# Substitutions in a two-helix minibinder against the nitrogen fixation protein NifU

Cysteine is the residue that sets this site apart: two of them sit in loops of the target surface that the binder covers. The target is NifU, a scaffold protein on which iron-sulfur clusters are assembled. The binder is a minibinder of 89 residues. Whatever is said here about structure or about binding is the output of a calculation, and none of it was measured.

Target sequence (NifU): MDMYAETILEHYRHPHNHGKLAGNVEHRESNPLCGDVITIYLMIENNKVKDVKFVGKGCAISQAATSLLTDEIKGKSLDEIKNLDKQFALELLGVEISAARMKCALLGIKALKLTVYDYLTRQDKTLKEKEFEVEDA

Starting binder sequence: SSESIRQQAREFQEQQRINERLADQSLERGKITEEKRREFHIMATEDLIRDIKNLIKRAEKEGDEELVEELKGVLRRAEKRLEELEAQQ

Structure prediction before any mutation:
């Protein structure tokens, strides 16, 4: 709680894992209501995230949330990422999020899960029939 | 709808206040400096300004001139707040 303001500010001003990555999958997601945009780049190896980068623009909440998220997912399996929920992303921020900001706060995790889904779809066509949906705020 | 736009404007304003309170509490507890609290207040106010501008565009598309003027009032107050924050050195 009491460290979150500094953490949000640092991740907004100096985002971690920022940039493009010559990985094996990428996905761009936007929030049409406010124009926030995030592109996630992944290098997936042995069903785990070996490396992650992102680029984007938007409000401080969406950019900081994505920067925080990218620190947390390195080394995670794709199954672990599919099972992340919105509470995980909100706890990283630690600030109370109003309904109007909810889509901003969740844009990065939505983009991340869609990036994983895109990868899995390319590797195995049967996976396109899974009912595992990205939560939309 | 015009009512949805008004509700979103209220929620954006509330989020800006929540963010400022977080930074104020962090300063009171000795967890950040006054300069970092100020930077956080600026960040929160800039987000509000950006979103109110987008709501004004949506209100203009609805043709609701009264709502447009109401939102411009919110925008002017936020811009004044930002100016005050930027003048604090």
């Amino acid at each position: 709680m009491d460290m979150y303001a500094e953490t949000i500010l640092e991740h907004y001003r100096h985002p971690h894992n920022h940039g493009k990555l010559a990985g094996n999958v990428e996905h761009r997601e936007s929030n049409p209501l406010c124009g926030d945009v995030i592109t996630i780049y992944l290098m997936i190896e042995n069903n785990k995230v070996k490396d992650v980068k992102f680029v984007g623009k938007g409000c401080a909440i969406s950019q900081a949330a994505t920067s925080l998220l990218t620190d947390e997912i390195k080394g995670k399996s794709l199954d672990e990422i599919k099972n992340l929920d919105k509470q995980f992303a909100l706890e990283l921020l630690g600030v109370e999020i109003s309904a109007a900001r909810m889509k901003c706060a969740l844009l990065g995790i939505k983009a991340l899960k869609l990036t994983v889904y895109d990868y899995l779809t390319r590797q195995d066509k049967t996976l396109k029939e899974k009912e595992f949906e990205v939560e939309d705020a | 709808s015009s009512e949805s736009i008004r509700q979103q404007a209220r929620e954006f304003q509330e989020q800006q206040r929540i963010n400022e309170r977080l930074a104020d509490q962090s300063l009171e507890r000795g967890k950040i400096t006054e300069e970092k609290r100020r930077e956080f207040h600026i960040m929160a106010t800039e987000d509000l300004i950006r979103d109110i501008k987008n709501l004004i565009k949506r209100a203009e598309k609805e043709g609701d001139e009264e709502l447009v003027e109401e939102l411009k009032g919110v925008l002017r107050r936020a811009e004044k707040r930002l100016e005050e924050l930027e003048a604090q050195q």

The two cysteines are target C34 and C59. Around them the site combined an apolar helical surface (A5, I8, L9, Y12, A60, I61) with charged residues: E6, R13, D36 and R101. In the modelled starting complex, the binder's first helix ran past target V95 to R101, with Q15 hydrogen-bonded there and F12 against A100 and R101. A loop holding binder K31 and I32 met target D2, M3 and E6. On the second helix, F40 and M43 covered apolar residues, while K36, E39 and D51 formed salt bridges with target E6, R13 and R101. Each design below carried two substitutions and was compared with the best design so far, called the template.

1. Design 1 placed N19I on the first helix and D51Q on the second, in the starting design. It came out behind in the prediction, and the starting design remained the template. Binder N19 had only grazed target I61 and V95, whereas D51 had held a salt bridge with target R101. Glutamine has no charge with which to keep that bridge, a likely reason for the fall, although the pair was not separated. The variant had no reliable modelled pose, so its new contacts are unknown.

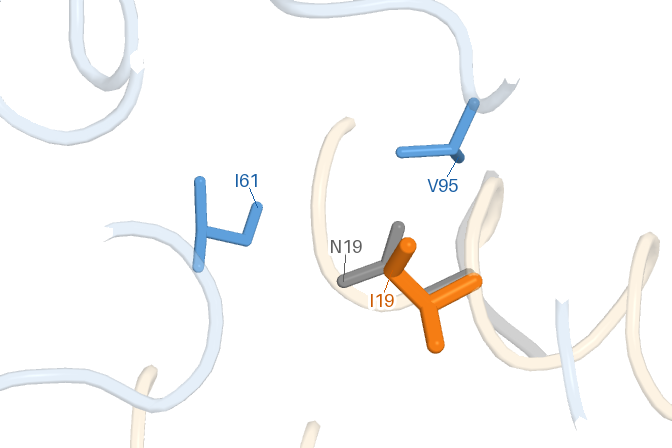
N19I, laid onto the earlier design's pose, with the old side chain in gray, the new one in orange and target residues I61 and V95 in blue. Each close-up shows one of several predicted models, with close polar atoms joined by dashes; the text counts only contacts that most of the models share.

2. Design 2 combined Q8N, early in the first helix, with D51E on the second. Predicted affinity fell sharply, and the template stayed the same. Binder Q8 had made only light contact with target A100, while D51 had paired with target R101. Glutamate keeps the negative charge, so loss of charge cannot be the explanation here; its longer side chain may have suited the position less well. No dependable pose was available to test this.

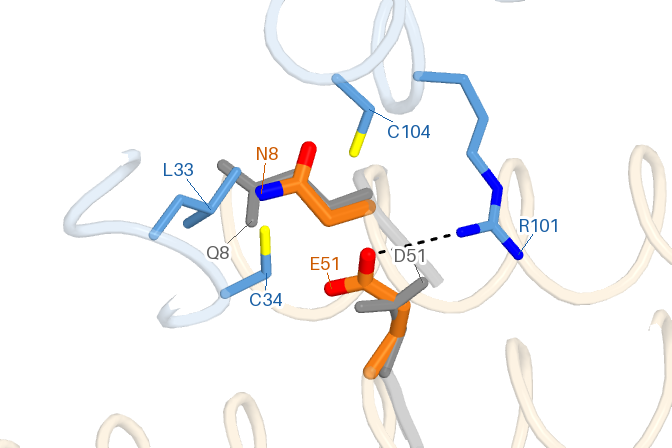
D51E and Q8N, with target residues L33, C34, R101 and C104.

3. Design 3 carried K31F in the loop between the helices and H41K on the second helix. The pair was predicted to be helpful, by a plain margin, and design 3 became the template. Position 31 lay against target D2 and M3 both before and after the change. The aromatic ring probably offered M3 a better apolar partner than lysine had. Binder residue 41 had no steady contact with the target in either form. Elsewhere, binder K36 now also touched target L9, and R50 came near target R101, which has the same charge.

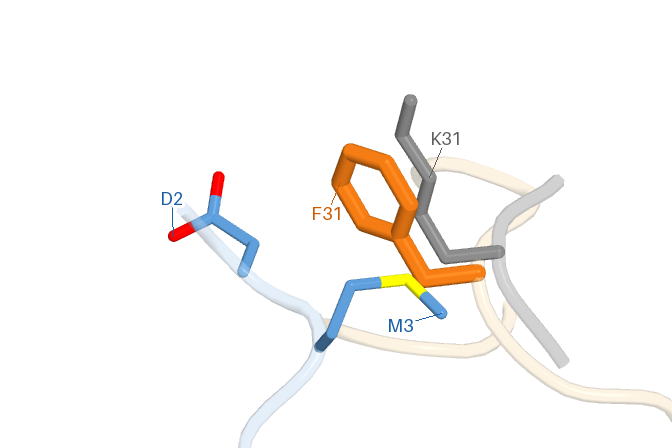
K31F, with target residues D2 and M3.

4. Design 4 introduced E11A on the first helix and M43K on the second. It was expected to hurt binding badly, and design 3 was kept. Binder E11 had lain against target A100, with hydrogen bonds to the A100 backbone and, from its own backbone, to target S98. Binder M43 had rested against target L9, Y12 and A60. A charged lysine is a poor match for that largely apolar patch, which may account for much of the loss, but the pair leaves the shares undecided and the variant's pose was unreliable.

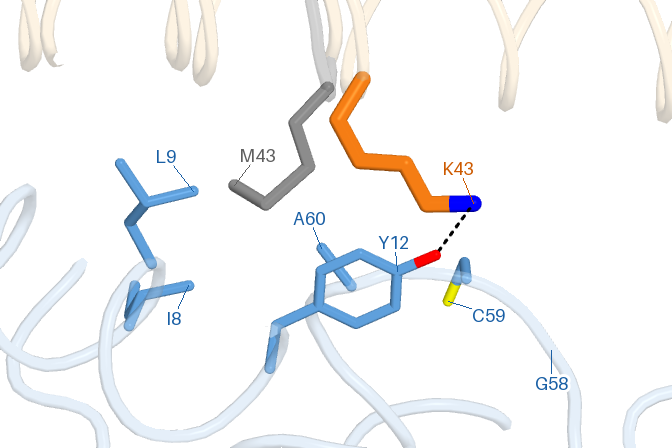
M43K, with target residues I8, L9, Y12, G58, C59 and A60.

5. Design 5 changed two neighbours on the second helix, E39W and F40A. In the prediction it came out far behind the template, which remained design 3. Binder E39 had lain against target L9, and F40 had covered target A5 and I8. Alanine is much smaller than phenylalanine and would probably leave that apolar surface poorly covered. What the tryptophan contributed cannot be told, since the model did not settle on a pose.

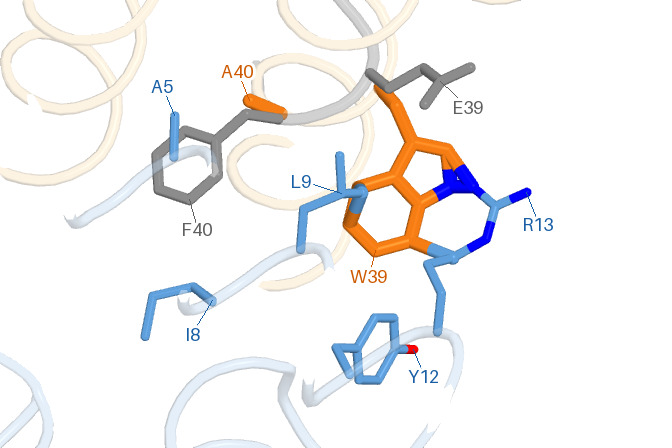
E39W and F40A, with target residues A5, I8, L9, Y12 and R13.

6. Design 6 paired Q8D with I18Q, both on the first helix. Predicted affinity decreased, and design 3 stayed the template. Here the new pose could be read. Binder D8 gained a firmer contact with target A100, but Q18 only skimmed target E96, against which I18 had rested. Binder Q15 also lost its contacts with target I61 and S98, and the backbone hydrogen bond from E11 to S98 disappeared. New contacts from M43, D47 and N54 to target I8, A60 and C34 evidently did not make up for this.

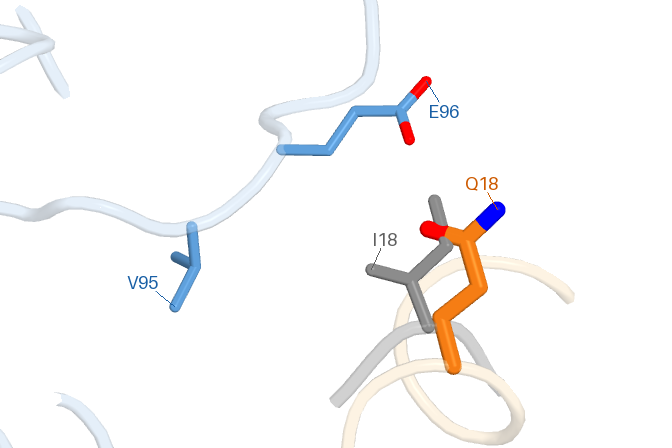
I18Q, with target residues V95 and E96.

7. Design 7 held F12I and A23W, again on the first helix. The pair was predicted to be strongly harmful, and the template did not change. Binder F12 had lain against target A100 and the side of R101, while A23 had only brushed target A5. Isoleucine is apolar but lacks the flat aromatic ring, which may matter beside an arginine. The bulky tryptophan could equally have caused trouble, and no trustworthy pose showed which.

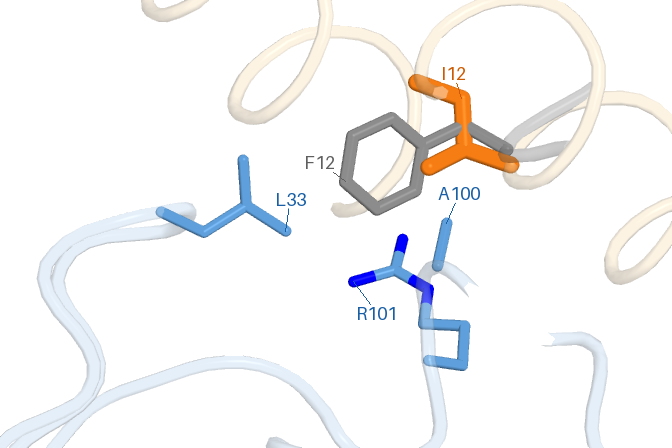
F12I, laid onto the earlier design's pose, with target residues L33, A100 and R101.

8. Design 8 contained R29Q, at the end of the first helix, and D51N on the second. Predicted affinity dropped by a large margin, leaving design 3 as the template. Both positions had held salt bridges: binder R29 with target D2, and binder D51 with target R101. Both replacements are neutral, so neither bridge could be kept. That is the likely reason for the loss, though the two contributions cannot be divided.

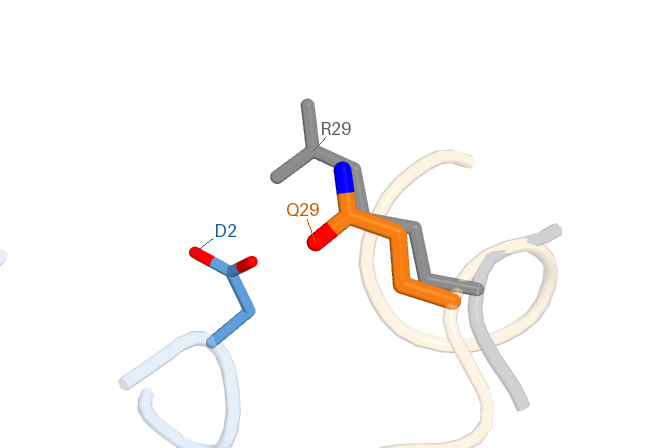
R29Q, laid onto the earlier design's pose, with target residue D2.

9. Design 9 brought F31M in the loop together with L48Y on the second helix. It fell behind in the prediction, by a plain margin, and design 3 was retained. Binder F31 had covered target D2 and M3; M31 left both and only grazed target E6. The loss of the aromatic surface probably counted against the design. Binder residue 48 touched target R101 lightly in both forms, but the nearby backbone hydrogen bond from D47 to R101 was lost.

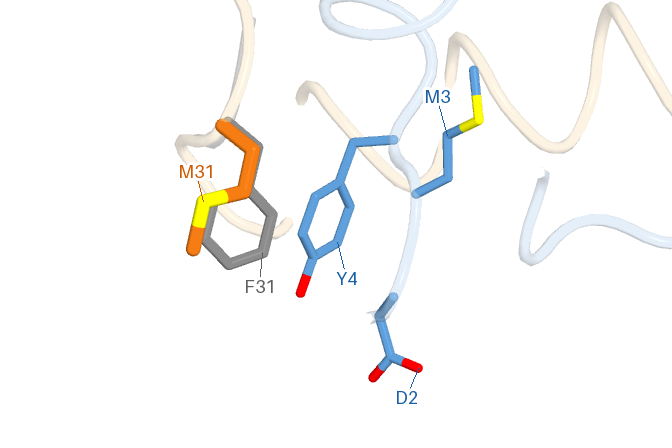
F31M, with target residues D2, M3 and Y4.

10. Design 10 joined F12E and N19V on the first helix. It was predicted to be severely harmful, and the template was unchanged. Glutamate could in principle attract target R101, yet it gives up the aromatic surface that F12 had set against A100 and R101. This loss is the likelier cause, since N19 had made only slight contact with target I61 and V95. The variant's own contacts could not be read with confidence.

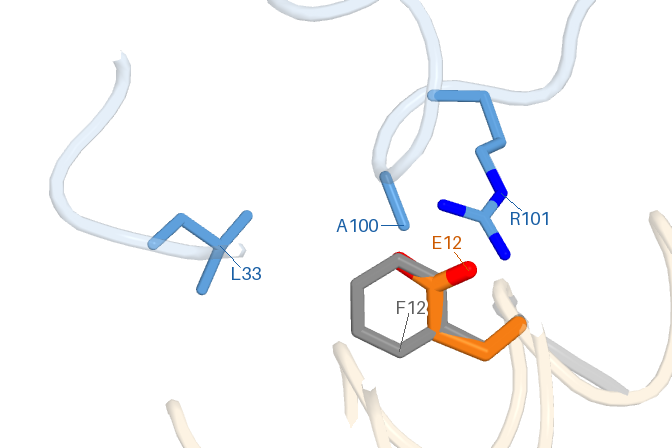
F12E, laid onto the earlier design's pose, with target residues L33, A100 and R101.

11. Design 11 replaced two acids on the second helix, D47Y and D51Q. Predicted affinity fell steeply, and design 3 remained the template. Binder D47 had lain against target C59, with a side-chain hydrogen bond to the backbone of A60 and a backbone hydrogen bond to R101. Binder D51 had formed its salt bridge with R101. Tyrosine is far larger than aspartate, and glutamine is uncharged, so either change could plausibly have disturbed this region.

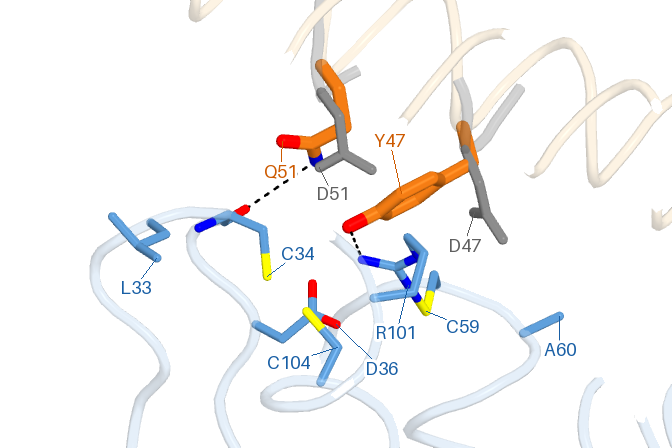
D47Y and D51Q, with target residues L33, C34, D36, C59, A60, R101 and C104.

12. Design 12 carried F40L and D51Y, both on the second helix. It came out well behind in the prediction, and the template stood. Leucine would keep position 40 apolar towards target A5 and I8, but with less surface than phenylalanine. Tyrosine at position 51 could not maintain the salt bridge with target R101. Loss of that charge offers a likely reason, with an unknown share from F40L.

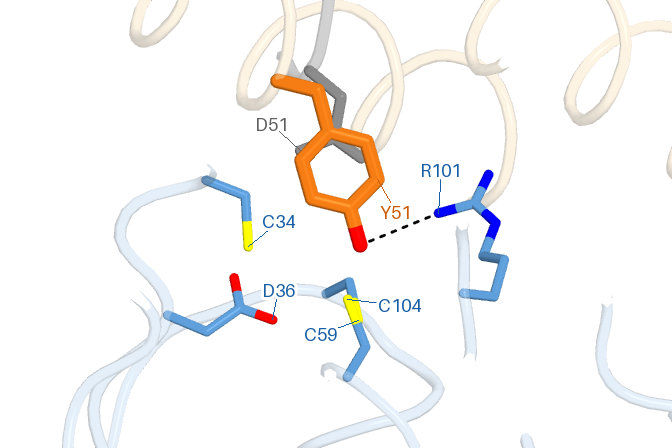
D51Y, with target residues C34, D36, C59, R101 and C104.

13. Design 13 introduced two arginines, I32R in the loop and E39R on the second helix. The pair was expected to hurt binding greatly, and design 3 was kept. Binder I32 had rested against target E6, and E39 against target L9. In the starting complex E39 had also paired with target R13. An arginine there would place two positive charges close together, a probable source of harm. R32 might have been drawn to the acidic E6, but any such benefit did not rescue the design.

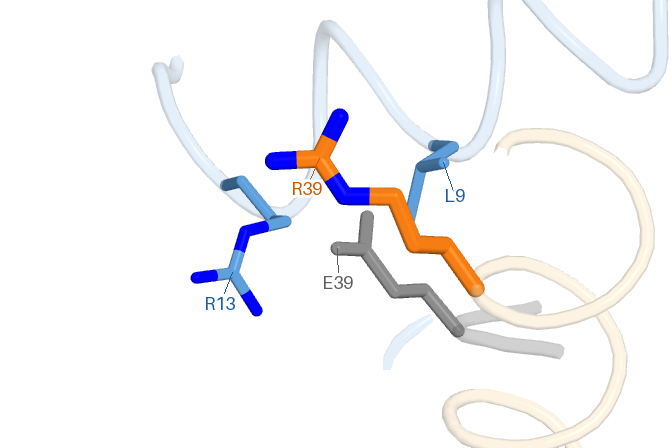
E39R, with target residues L9 and R13.

14. Design 14 combined Q8N with E11G on the first helix. Predicted affinity rose by a large margin, and design 14 became the template. Binder N8 now lay against target L33, where Q8 had only brushed A100. G11 kept the backbone hydrogen bond to target S98 but gave up the glutamate side chain's contact with A100 and its hydrogen bond there. The contacts therefore do not explain so large a gain, and the two substitutions were not tested apart.

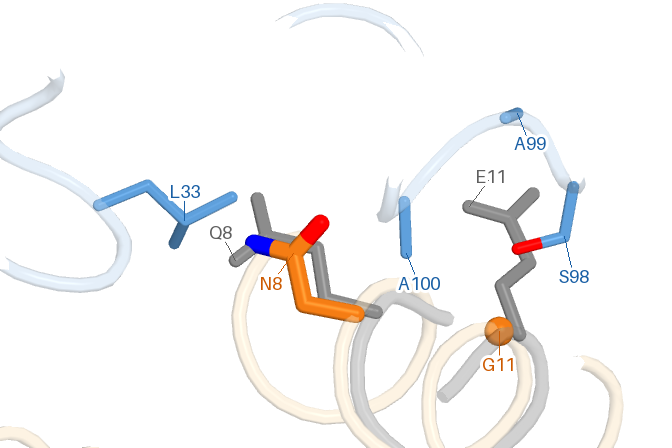
E11G and Q8N, with target residues L33, S98, A99 and A100.

15. Design 15 placed Q15N on the first helix and D51M on the second. It was predicted to be very harmful, so design 14 remained the template. The Q15 side chain had formed hydrogen bonds to target S98 and to the backbone of E96 and S98, while also touching I61 and R101. Asparagine has the same amide group on a shorter side chain, and may not reach all of these partners. Methionine, meanwhile, could not pair with R101, so both changes are suspect.

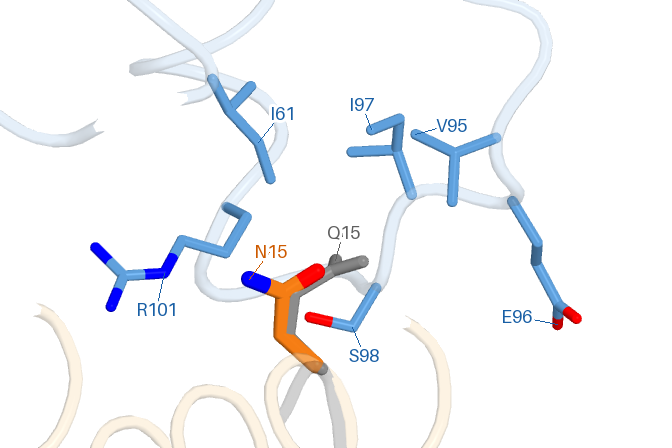
Q15N, laid onto the earlier design's pose, with target residues I61, V95, E96, I97, S98 and R101.

16. Design 16 held N19L on the first helix and I32L in the loop. It came out ahead in the prediction, by a plain margin, and became the template. Binder L19 settled against target V95, which N19 had merely grazed. L32 kept the contact with target E6 and added one with A5. Greater apolar contact at both places is the likely reason, though the gain cannot be divided between them.

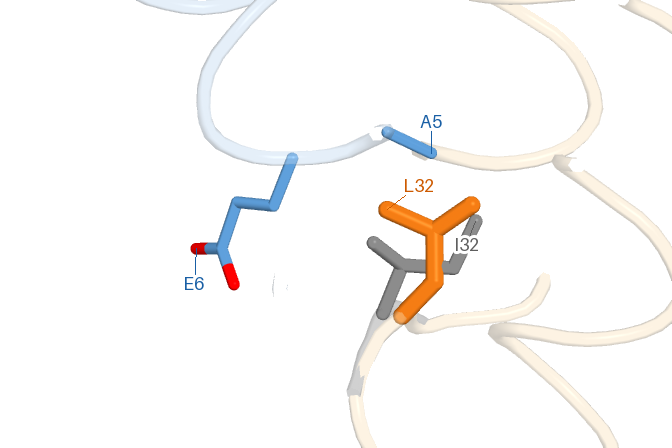
I32L, with target residues A5 and E6.

17. Design 17 paired L22S on the first helix with R50Y on the second. Predicted affinity fell heavily, and design 16 stayed the template. Binder L22 had covered target A5 and V95; S22 only skimmed V95. Binder R50 had formed a salt bridge with target D36, a hydrogen bond to the backbone of G58, and contacts with G58 and C59. Y50 still formed hydrogen bonds to D36 and to the backbone of C34, but it carried no positive charge. Lost apolar cover and the lost salt bridge are both plausible causes.

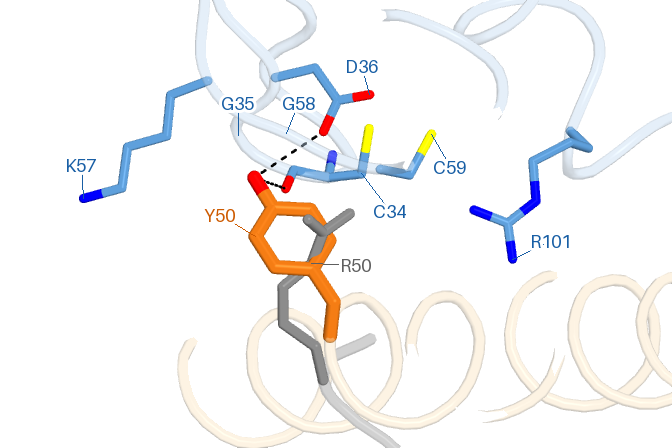
R50Y, with target residues C34, G35, D36, K57, G58, C59 and R101.

18. Design 18 put in two phenylalanines, L27F on the first helix and R58F on the second. The pair was predicted to be harmless, about level with the template, and design 16 was carried forward. Binder residue 27 had no steady contact with the target before or after. F58 lay more fully against target L33 than R58 had, but binder R50 lost its contact with C59. These small changes may have offset each other.

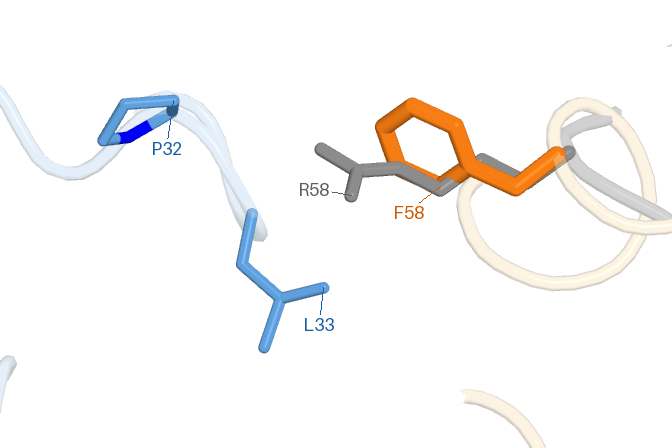
R58F, with target residues P32 and L33.

19. Design 19 carried R50L and N54I on the second helix. It was predicted to be highly damaging, and design 16 again remained the template. L50 had no steady contact with the target, so the salt bridge with D36 and the contacts with G58 and C59 were gone. I54 only touched target L33 lightly, where N54 had brushed C34. The whole binder also shifted in the model. An apolar leucine cannot replace arginine's charge opposite D36, which probably contributed.

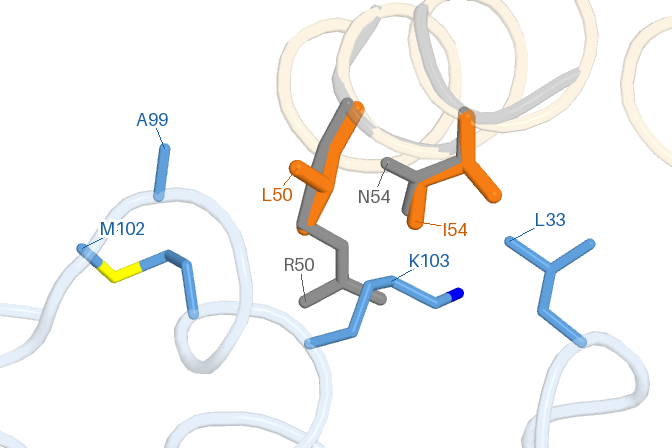
R50L and N54I, the old binder laid onto the new pose, with target residues L33, A99, M102 and K103.

The best design overall was design 16, predicted to bind far better than the starting design. It combined Q8N, E11G, N19L, K31F, I32L and H41K.

Final binder sequence: SSESIRQNARGFQEQQRILERLADQSLERGFLTEEKRREFKIMATEDLIRDIKNLIKRAEKEGDEELVEELKGVLRRAEKRLEELEAQQ

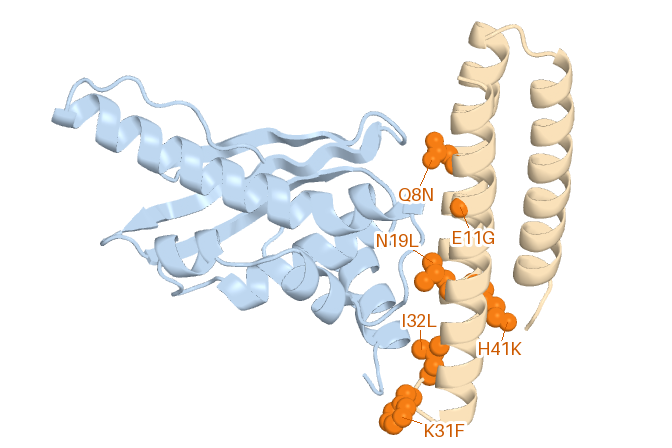
The whole final complex, with the target in pale blue, the binder in pale orange and the side chains that differ from the start as orange spheres.

## What this target wants from a binder

The predictions favor matched charges at the edges of the apolar contact. Target R101 appears to want an acid, supplied by binder D51: Q, E, N, Y and M there all appeared in designs that fell behind. The failure of glutamate suggests that size matters as well as charge, but every one of these changes had a partner. Arginine at position 50 suits target D36 and G58, and both Y and L came out far behind. An acid at position 39 suits target R13, and R29 suits target D2, with the same reservation about paired changes.

Between these charges, the predictions favor large apolar side chains. Phenylalanine is the best-supported choice at position 12, against target A100 and R101, and at position 40, against A5 and I8. Methionine at 43 and leucine at 22 fit the same pattern. In the loop, phenylalanine at 31 is favored over lysine and methionine beside target D2 and M3. Leucines at 19 and 32 arrived together in a better design; isoleucine and valine at 19 were seen only in losing pairs, so they are not excluded. Glutamine at 15 is favored for its hydrogen bonds around target E96 and S98, and aspartate at 47 for its bond to the backbone of A60.

Asparagine at 8 with glycine at 11 accompanied the largest gain, for reasons the contacts do not show. What the predictions advise against is a charge in the apolar patch around target Y12, a positive charge facing R13, a small residue in place of F40, and a neutral one in place of D51 or R50. Because the substitutions came in pairs, single changes at these positions would be the clearest next test.